# Editing a helical minibinder against a Saccharomonospora FHA domain protein

The starting design was a helical minibinder of 86 residues, and it had no settled position on its target, an FHA domain-containing protein from Saccharomonospora. The target sequence used here may represent just one domain of that protein. All structures and binding outcomes below were computed predictions, not measurements.

Target sequence: PAPGADPYGQQGYGAPGAPPGAPGAPPGMPPGANRPLSAMLQLDDGSNRTYSLKQGGNVVGRGQDADFRLPDTGVSRRHLEVTWDGQSATLADIGSTNGTTVNGTPIQTWQLADGDVIRVGHSSLVFRTQG

Starting design: SPEENKSVEELIREIKRLIRRGGLTPSQARARLNNIVPIIEMAREKHPGDEAAVEREIRRQLRQFKPGLKAMIRRVREERRRARQQ

Structure prediction before any mutation:
Amino acid sequence: PAPGADPYGQQGYGAPGAPPGAPGAPPGMPPGANRPLSAMLQLDDGSNRTYSLKQGGNVVGRGQDADFRLPDTGVSRRHLEVTWDGQSATLADIGSTNGTTVNGTPIQTWQLADGDVIRVGHSSLVFRTQG
Amino acid sequence: SPEENKSVEELIREIKRLIRRGGLTPSQARARLNNIVPIIEMAREKHPGDEAAVEREIRRQLRQFKPGLKAMIRRVREERRRARQQ
């Protein structure tokens, strides 16, 4: 390798100690950030079962590993996923056999709004937010 | 019927008018507007390379979208009316 490079560090090494503490942990919420809402799916079948959405992914399906299990044979084991970030919810059909509708519209992905009615198999779910 | 003959553009215009005048919250209105795009994308995925089938599918889905939007608008208006009576 060529010895022409100057290998010593900047002349400042050995300078006064490290800078006073770096800015702390990431700054707080940006101005204008909204307070998180709560959101849920309500099964409209007389049972009045509800499922409160967790932050992140929430799987709806007939299978044991679904977050909200529906005992409807027209519902796939993993039918749809609702992704919740505290302010908005996005629904995705994740490969269901019979499809998913929202307010009568067949969908693959759908940004939910308070009061949306989701149909899967023979079941109806109502999406609600509070906050 | 006249409803069956509306173009995709005409249906989108009507949907946007309903959203603008419906008294939805800004969040609700944004969600409905954002949902038009996946309708178009899904139709293209379902009928790749078949523009006539894509157009028919988009029109069908937009015609189904309108009643759901109207029902949502009615619910929001009724909830607001009820709240004013408290």

Each candidate was made from the working design, meaning the best design up to that point. Residues belong to the binder unless identified as the target's.

## 1. F65->S

The candidate carrying F65->S, in helix 3, was predicted to bind more loosely than the starting design. A large aromatic ring gave way to a small hydroxyl group, which may have removed useful nonpolar surface. Neither version could be placed reliably, so no particular contact could be blamed.

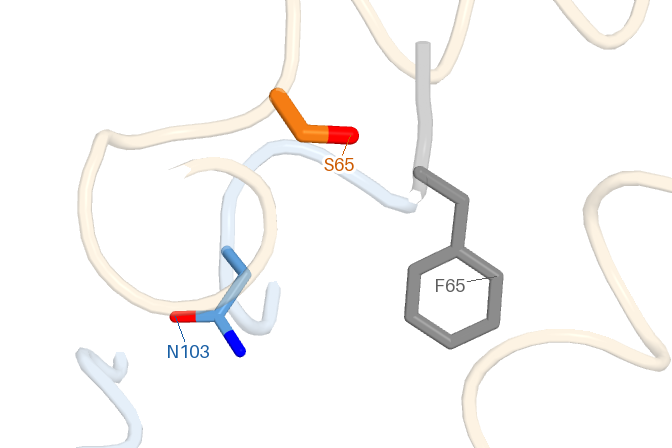
F65->S near target N103, with the old side chain in gray, the new one in orange and target residues in blue. Throughout, dashed lines are the polar contacts of just the one model drawn; the description keeps to bonds found in a majority of the models.

## 2. E79->L

Modeling suggested that, upon E79->L in helix 3, the binder lost affinity for the target. Leucine replaced a negative charge with hydrocarbon, but without a dependable pose on either side, contacts could not explain the loss.

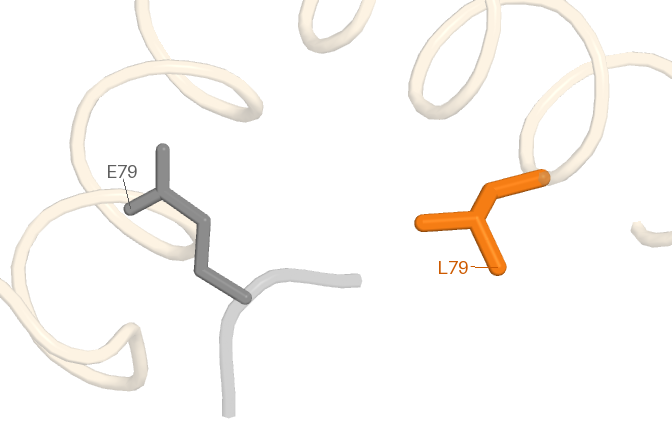
E79->L, with no target residue close enough to be drawn.

## 3. A31->K

Grafting A31->K onto helix 2 loosened the predicted grip. Lysine brought length and positive charge where there had been only a methyl group. The binder's position remained uncertain, as did the cause.

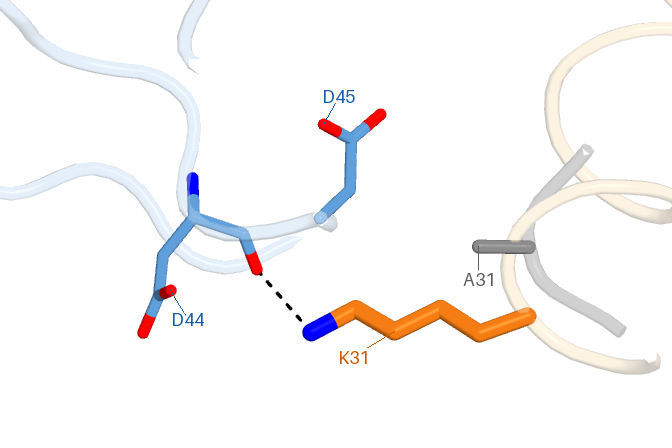
A31->K with target D44 and D45.

## 4. A31->L/N35->S

With A31->L/N35->S, computed binding was looser than for the working design. One helix 2 side chain grew larger and greasier while another, a turn away, shrank. No clear binding mode emerged, and the two effects could not be separated.

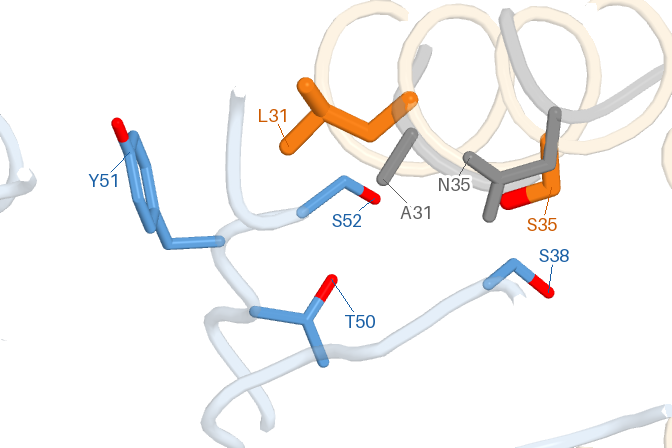
A31->L/N35->S with target S38, T50, Y51 and S52.

## 5. R32->F

Modeling indicated that R32->F, in helix 2, lowered affinity. Phenylalanine cannot form arginine's salt bridges or side-chain hydrogen bonds, though there was no trustworthy pose to show whether that mattered. The starting sequence remained the working design.

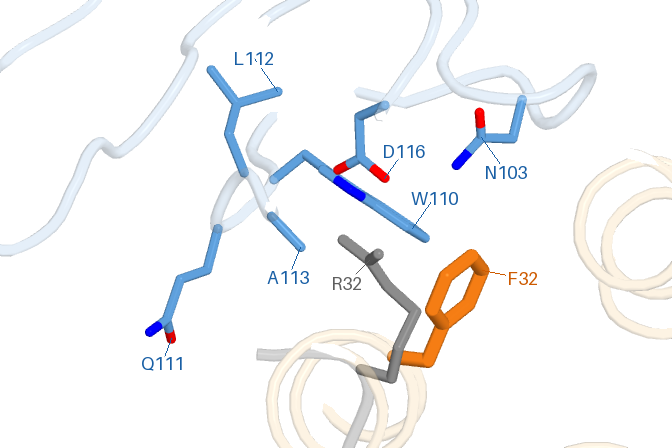
R32->F with target residues including W110, Q111 and D116.

## 6. Q64->M

Introducing Q64->M into helix 3 greatly improved the predicted grip. The binder now took up a defined position, with M64 resting against target P106 and making a backbone hydrogen bond to target T105, both in a loop.

Methionine's flexible, nonpolar side chain suits a proline ring better than glutamine's polar amide does. Since a backbone hydrogen bond needs no particular side chain, the packing was the likelier source of the gain. This candidate became the working design.

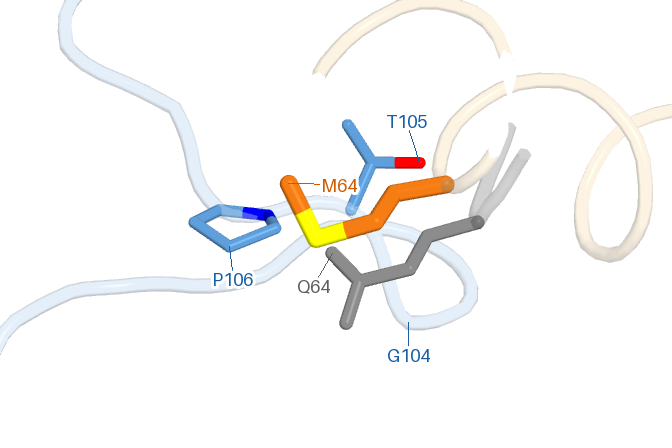
Q64->M beside target G104, T105 and P106.

## 7. M42->Q

The M42->Q candidate was predicted to bind far more loosely than the working design. M42, in helix 2, had leaned on target Q108, and with glutamine there the binder no longer had a clear position. The two side chains are similar in size, which suggested that this version of the interface depended on methionine's nonpolar character. M42 was kept.

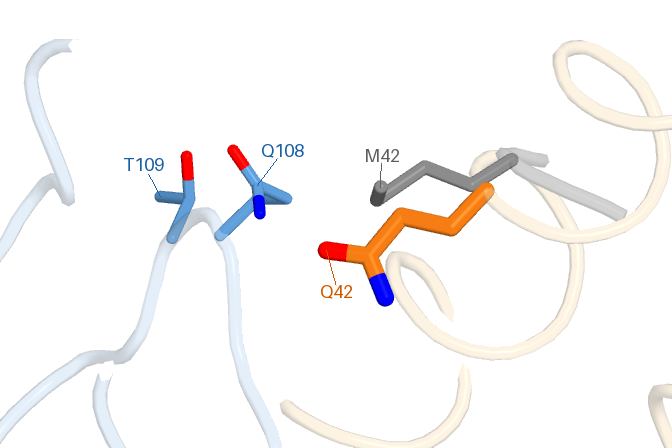
M42->Q with target Q108 and T109.

## 8. R75->Q

Upon R75->Q, the modeled binder lost a great deal of affinity. R75 had reached from helix 3 to hydrogen-bond with the backbone of target G115, and after the edit no reliable pose was found. Glutamine can also donate hydrogen bonds, but it probably lacked the necessary reach or charge. The edit was dropped.

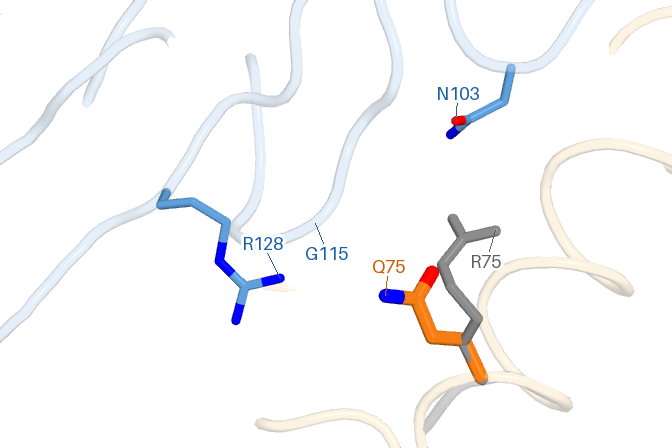
R75->Q with target N103, G115 and R128.

## 9. G68->Q

Placing G68->Q in helix 3 sharply weakened the computed grip. Glycine had only grazed target N103, whereas glutamine packed against it and hydrogen-bonded to its backbone.

The binder also shifted. I39 gained contact with target W110, and M42 with target P106 and I107. However, Q28 lost its packing against target A113 and its hydrogen bond to the backbone of target D114, while R32 came away from target W110. Making room for glutamine apparently cost more than the new contacts returned, and G68 stayed.

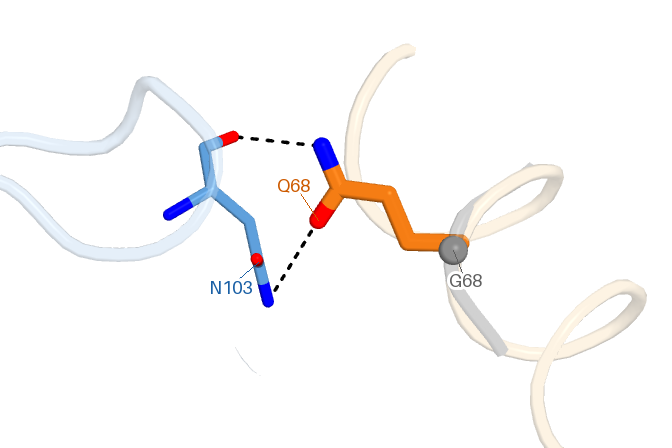
G68->Q beside target N103.

## 10. R75->Y

With R75->Y, predicted binding was much looser than for the working design. The arginine that had bonded to the backbone of target G115 was gone, and the placement became uncertain. Neither an amide nor an aromatic hydroxyl had substituted for it, pointing to a need for a long, flexible, positively charged donor. R75 was retained.

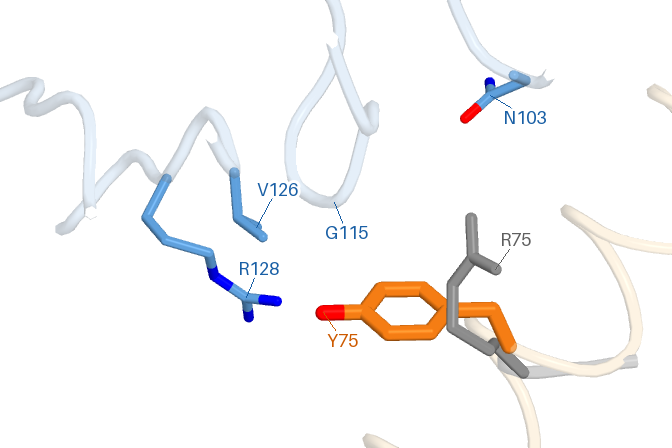
R75->Y with target N103, G115, V126 and R128.

## 11. F65->I

Modeling suggested a large loss of affinity upon F65->I. F65 had lain against target W110, a strand residue, whereas the isoleucine version found no definite position. Isoleucine is nonpolar too, but smaller and branched near the backbone. Together with the serine result, this implied that the broad, flat ring mattered, and the edit was set aside.

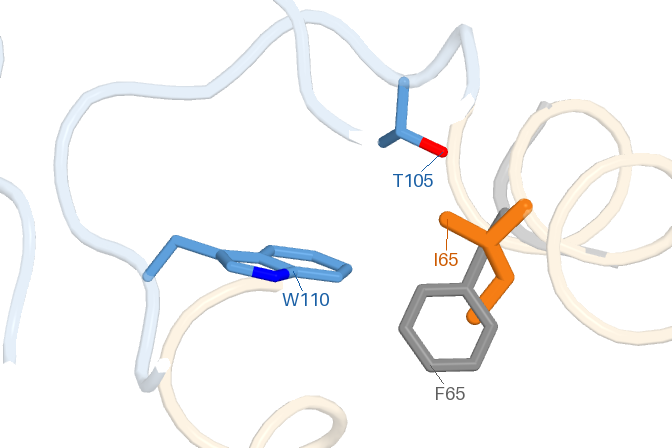
F65->I with target T105 and W110.

## 12. A31->L/E79->K

Adding A31->L/E79->K to the working design greatly loosened its predicted grip. A31 had nestled against target Q111, and E79 had just brushed target R128. The edited binder could not be placed with confidence. Leucine may have crowded a close fit, or lysine may have repelled the target's arginine, but neither effect was isolated. Both edits were discarded.

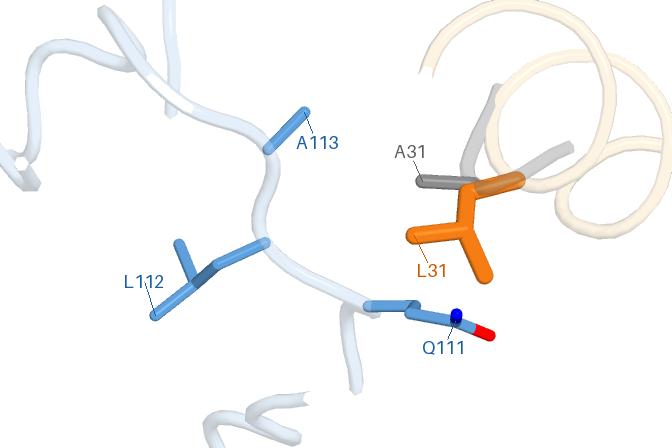
A31->L with target Q111, L112 and A113.

## 13. M72->F

The M72->F candidate was predicted to bind far more tightly than the working design. M72, in helix 3, had made only glancing contact with target A113, D114 and D116. Phenylalanine packed against target N103, G115 and D116.

Glycine leaves the backbone exposed, so the surface around target G115 plausibly suited a rigid, flat ring. The binder shifted and M64 lost its backbone hydrogen bond to target T105, evidently an affordable loss. F72 joined M64 in the working design.

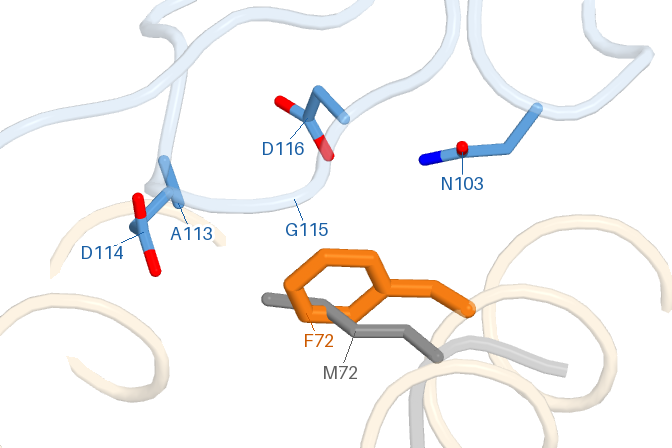
M72->F with target N103, A113, D114, G115 and D116.

## 14. M42->Q

When M42->Q was applied with F72 present, the modeled binder retained about the same affinity. In this pose M42 had no consistent target partner, and glutamine formed a hydrogen bond to target T109. That bond may simply have replaced one with water.

The same edit had been very costly in candidate 7, when methionine had a contact to lose. Its effect therefore seemed to depend on how the binder sat. The working design kept M42.

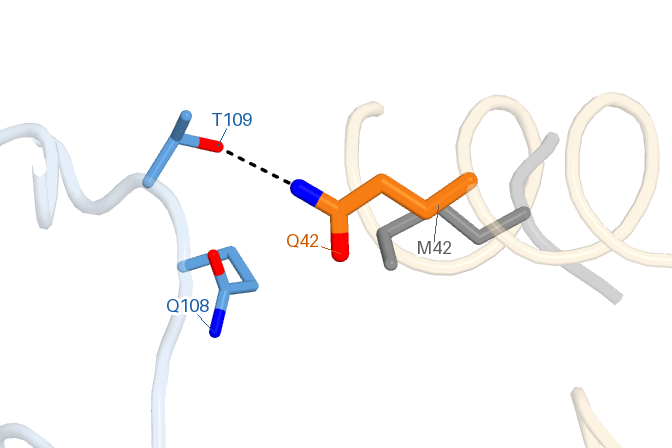
M42->Q beside target Q108 and T109.

## 15. Q28->R/N35->Y

Grafting Q28->R/N35->Y onto helix 2 severely weakened the predicted grip. Q28 had touched target A113 and hydrogen-bonded to the backbone of target D114. N35 had fitted against target W110 and Q111, bonding to the latter's backbone.

With both amides replaced, the binder had no dependable pose. The larger side chains probably could not reproduce those close backbone bonds, although either edit alone might have been responsible. Neither was kept.

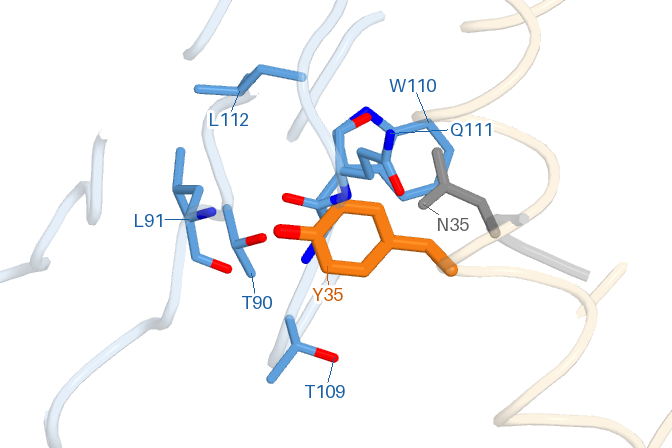
N35->Y with target residues including T109, W110 and Q111.

## 16. P38->L/Q61->L

With P38->L/Q61->L, computed binding was tighter than for the working design. Neither original residue had engaged the target consistently. Now L38, in helix 2, lay against target T109 and W110, while L61, in helix 3, met target P106.

The pose shifted, bringing I39 onto target W110 and M42 onto target I107 and W110. In exchange, R32 left target W110, F72 left target N103, and N34 lost a hydrogen bond to target Q111. Broader nonpolar coverage was a plausible reason for the gain, and removing proline may also have steadied the helix. Neither leucine could be credited alone, and both were kept.

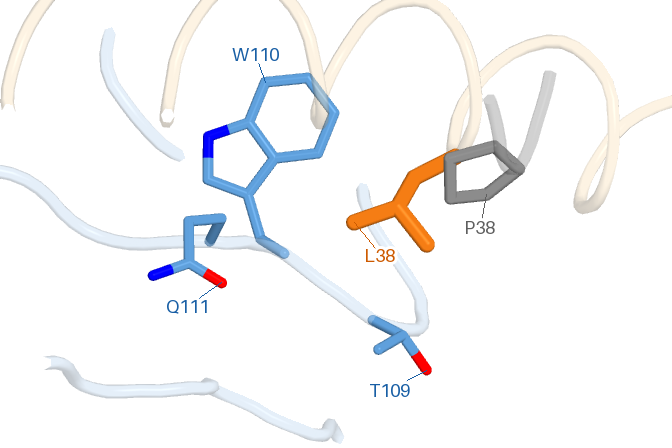
P38->L with target T109, W110 and Q111.

## What this target wants from a binder

The best design overall carried P38->L/Q61->L/Q64->M/M72->F. It had a confidently modeled interface and was predicted to bind far better than the start.

Final design: SPEENKSVEELIREIKRLIRRGGLTPSQARARLNNIVLIIEMAREKHPGDEAAVEREIRRLLRMFKPGLKAFIRRVREERRRARQQ

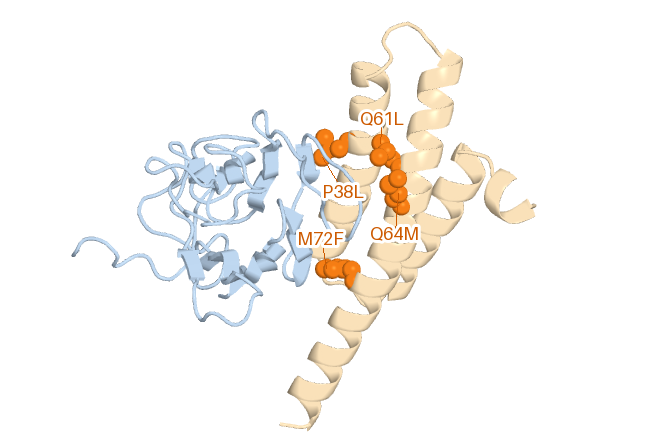
The final complex, with the target in pale blue, the binder in pale orange and side chains that differ from the start as orange spheres.

The predictions favored nonpolar side chains from helices 2 and 3 around target W110 and P106. L38, I39, M42 and F65 covered the tryptophan, while L61 and M64 met the proline. The clearest single gains came from methionine at 64 and from phenylalanine at 72, which finally lay across target D114, G115 and D116.

Alongside this packing, the favored design kept polar side chains that could reach the target's backbone: Q28 to target D114, R32 and N35 to target Q111, and R75 to target G115. R75 also hydrogen-bonded to target N103, and R32 formed a salt bridge with target D116. E79 paired with target R128 but sat near the like-charged target D114, so its contribution was less clear.

The predictions argued against replacing the ring at 65 or the arginine at 75, and against crowding the glycine position at 68. They also suggested keeping 31 small and retaining the amides at 28 and 35, though much of that evidence came from paired edits. Added contacts alone did not guarantee better predicted binding, so each is best weighed against what the rest of the interface gives up.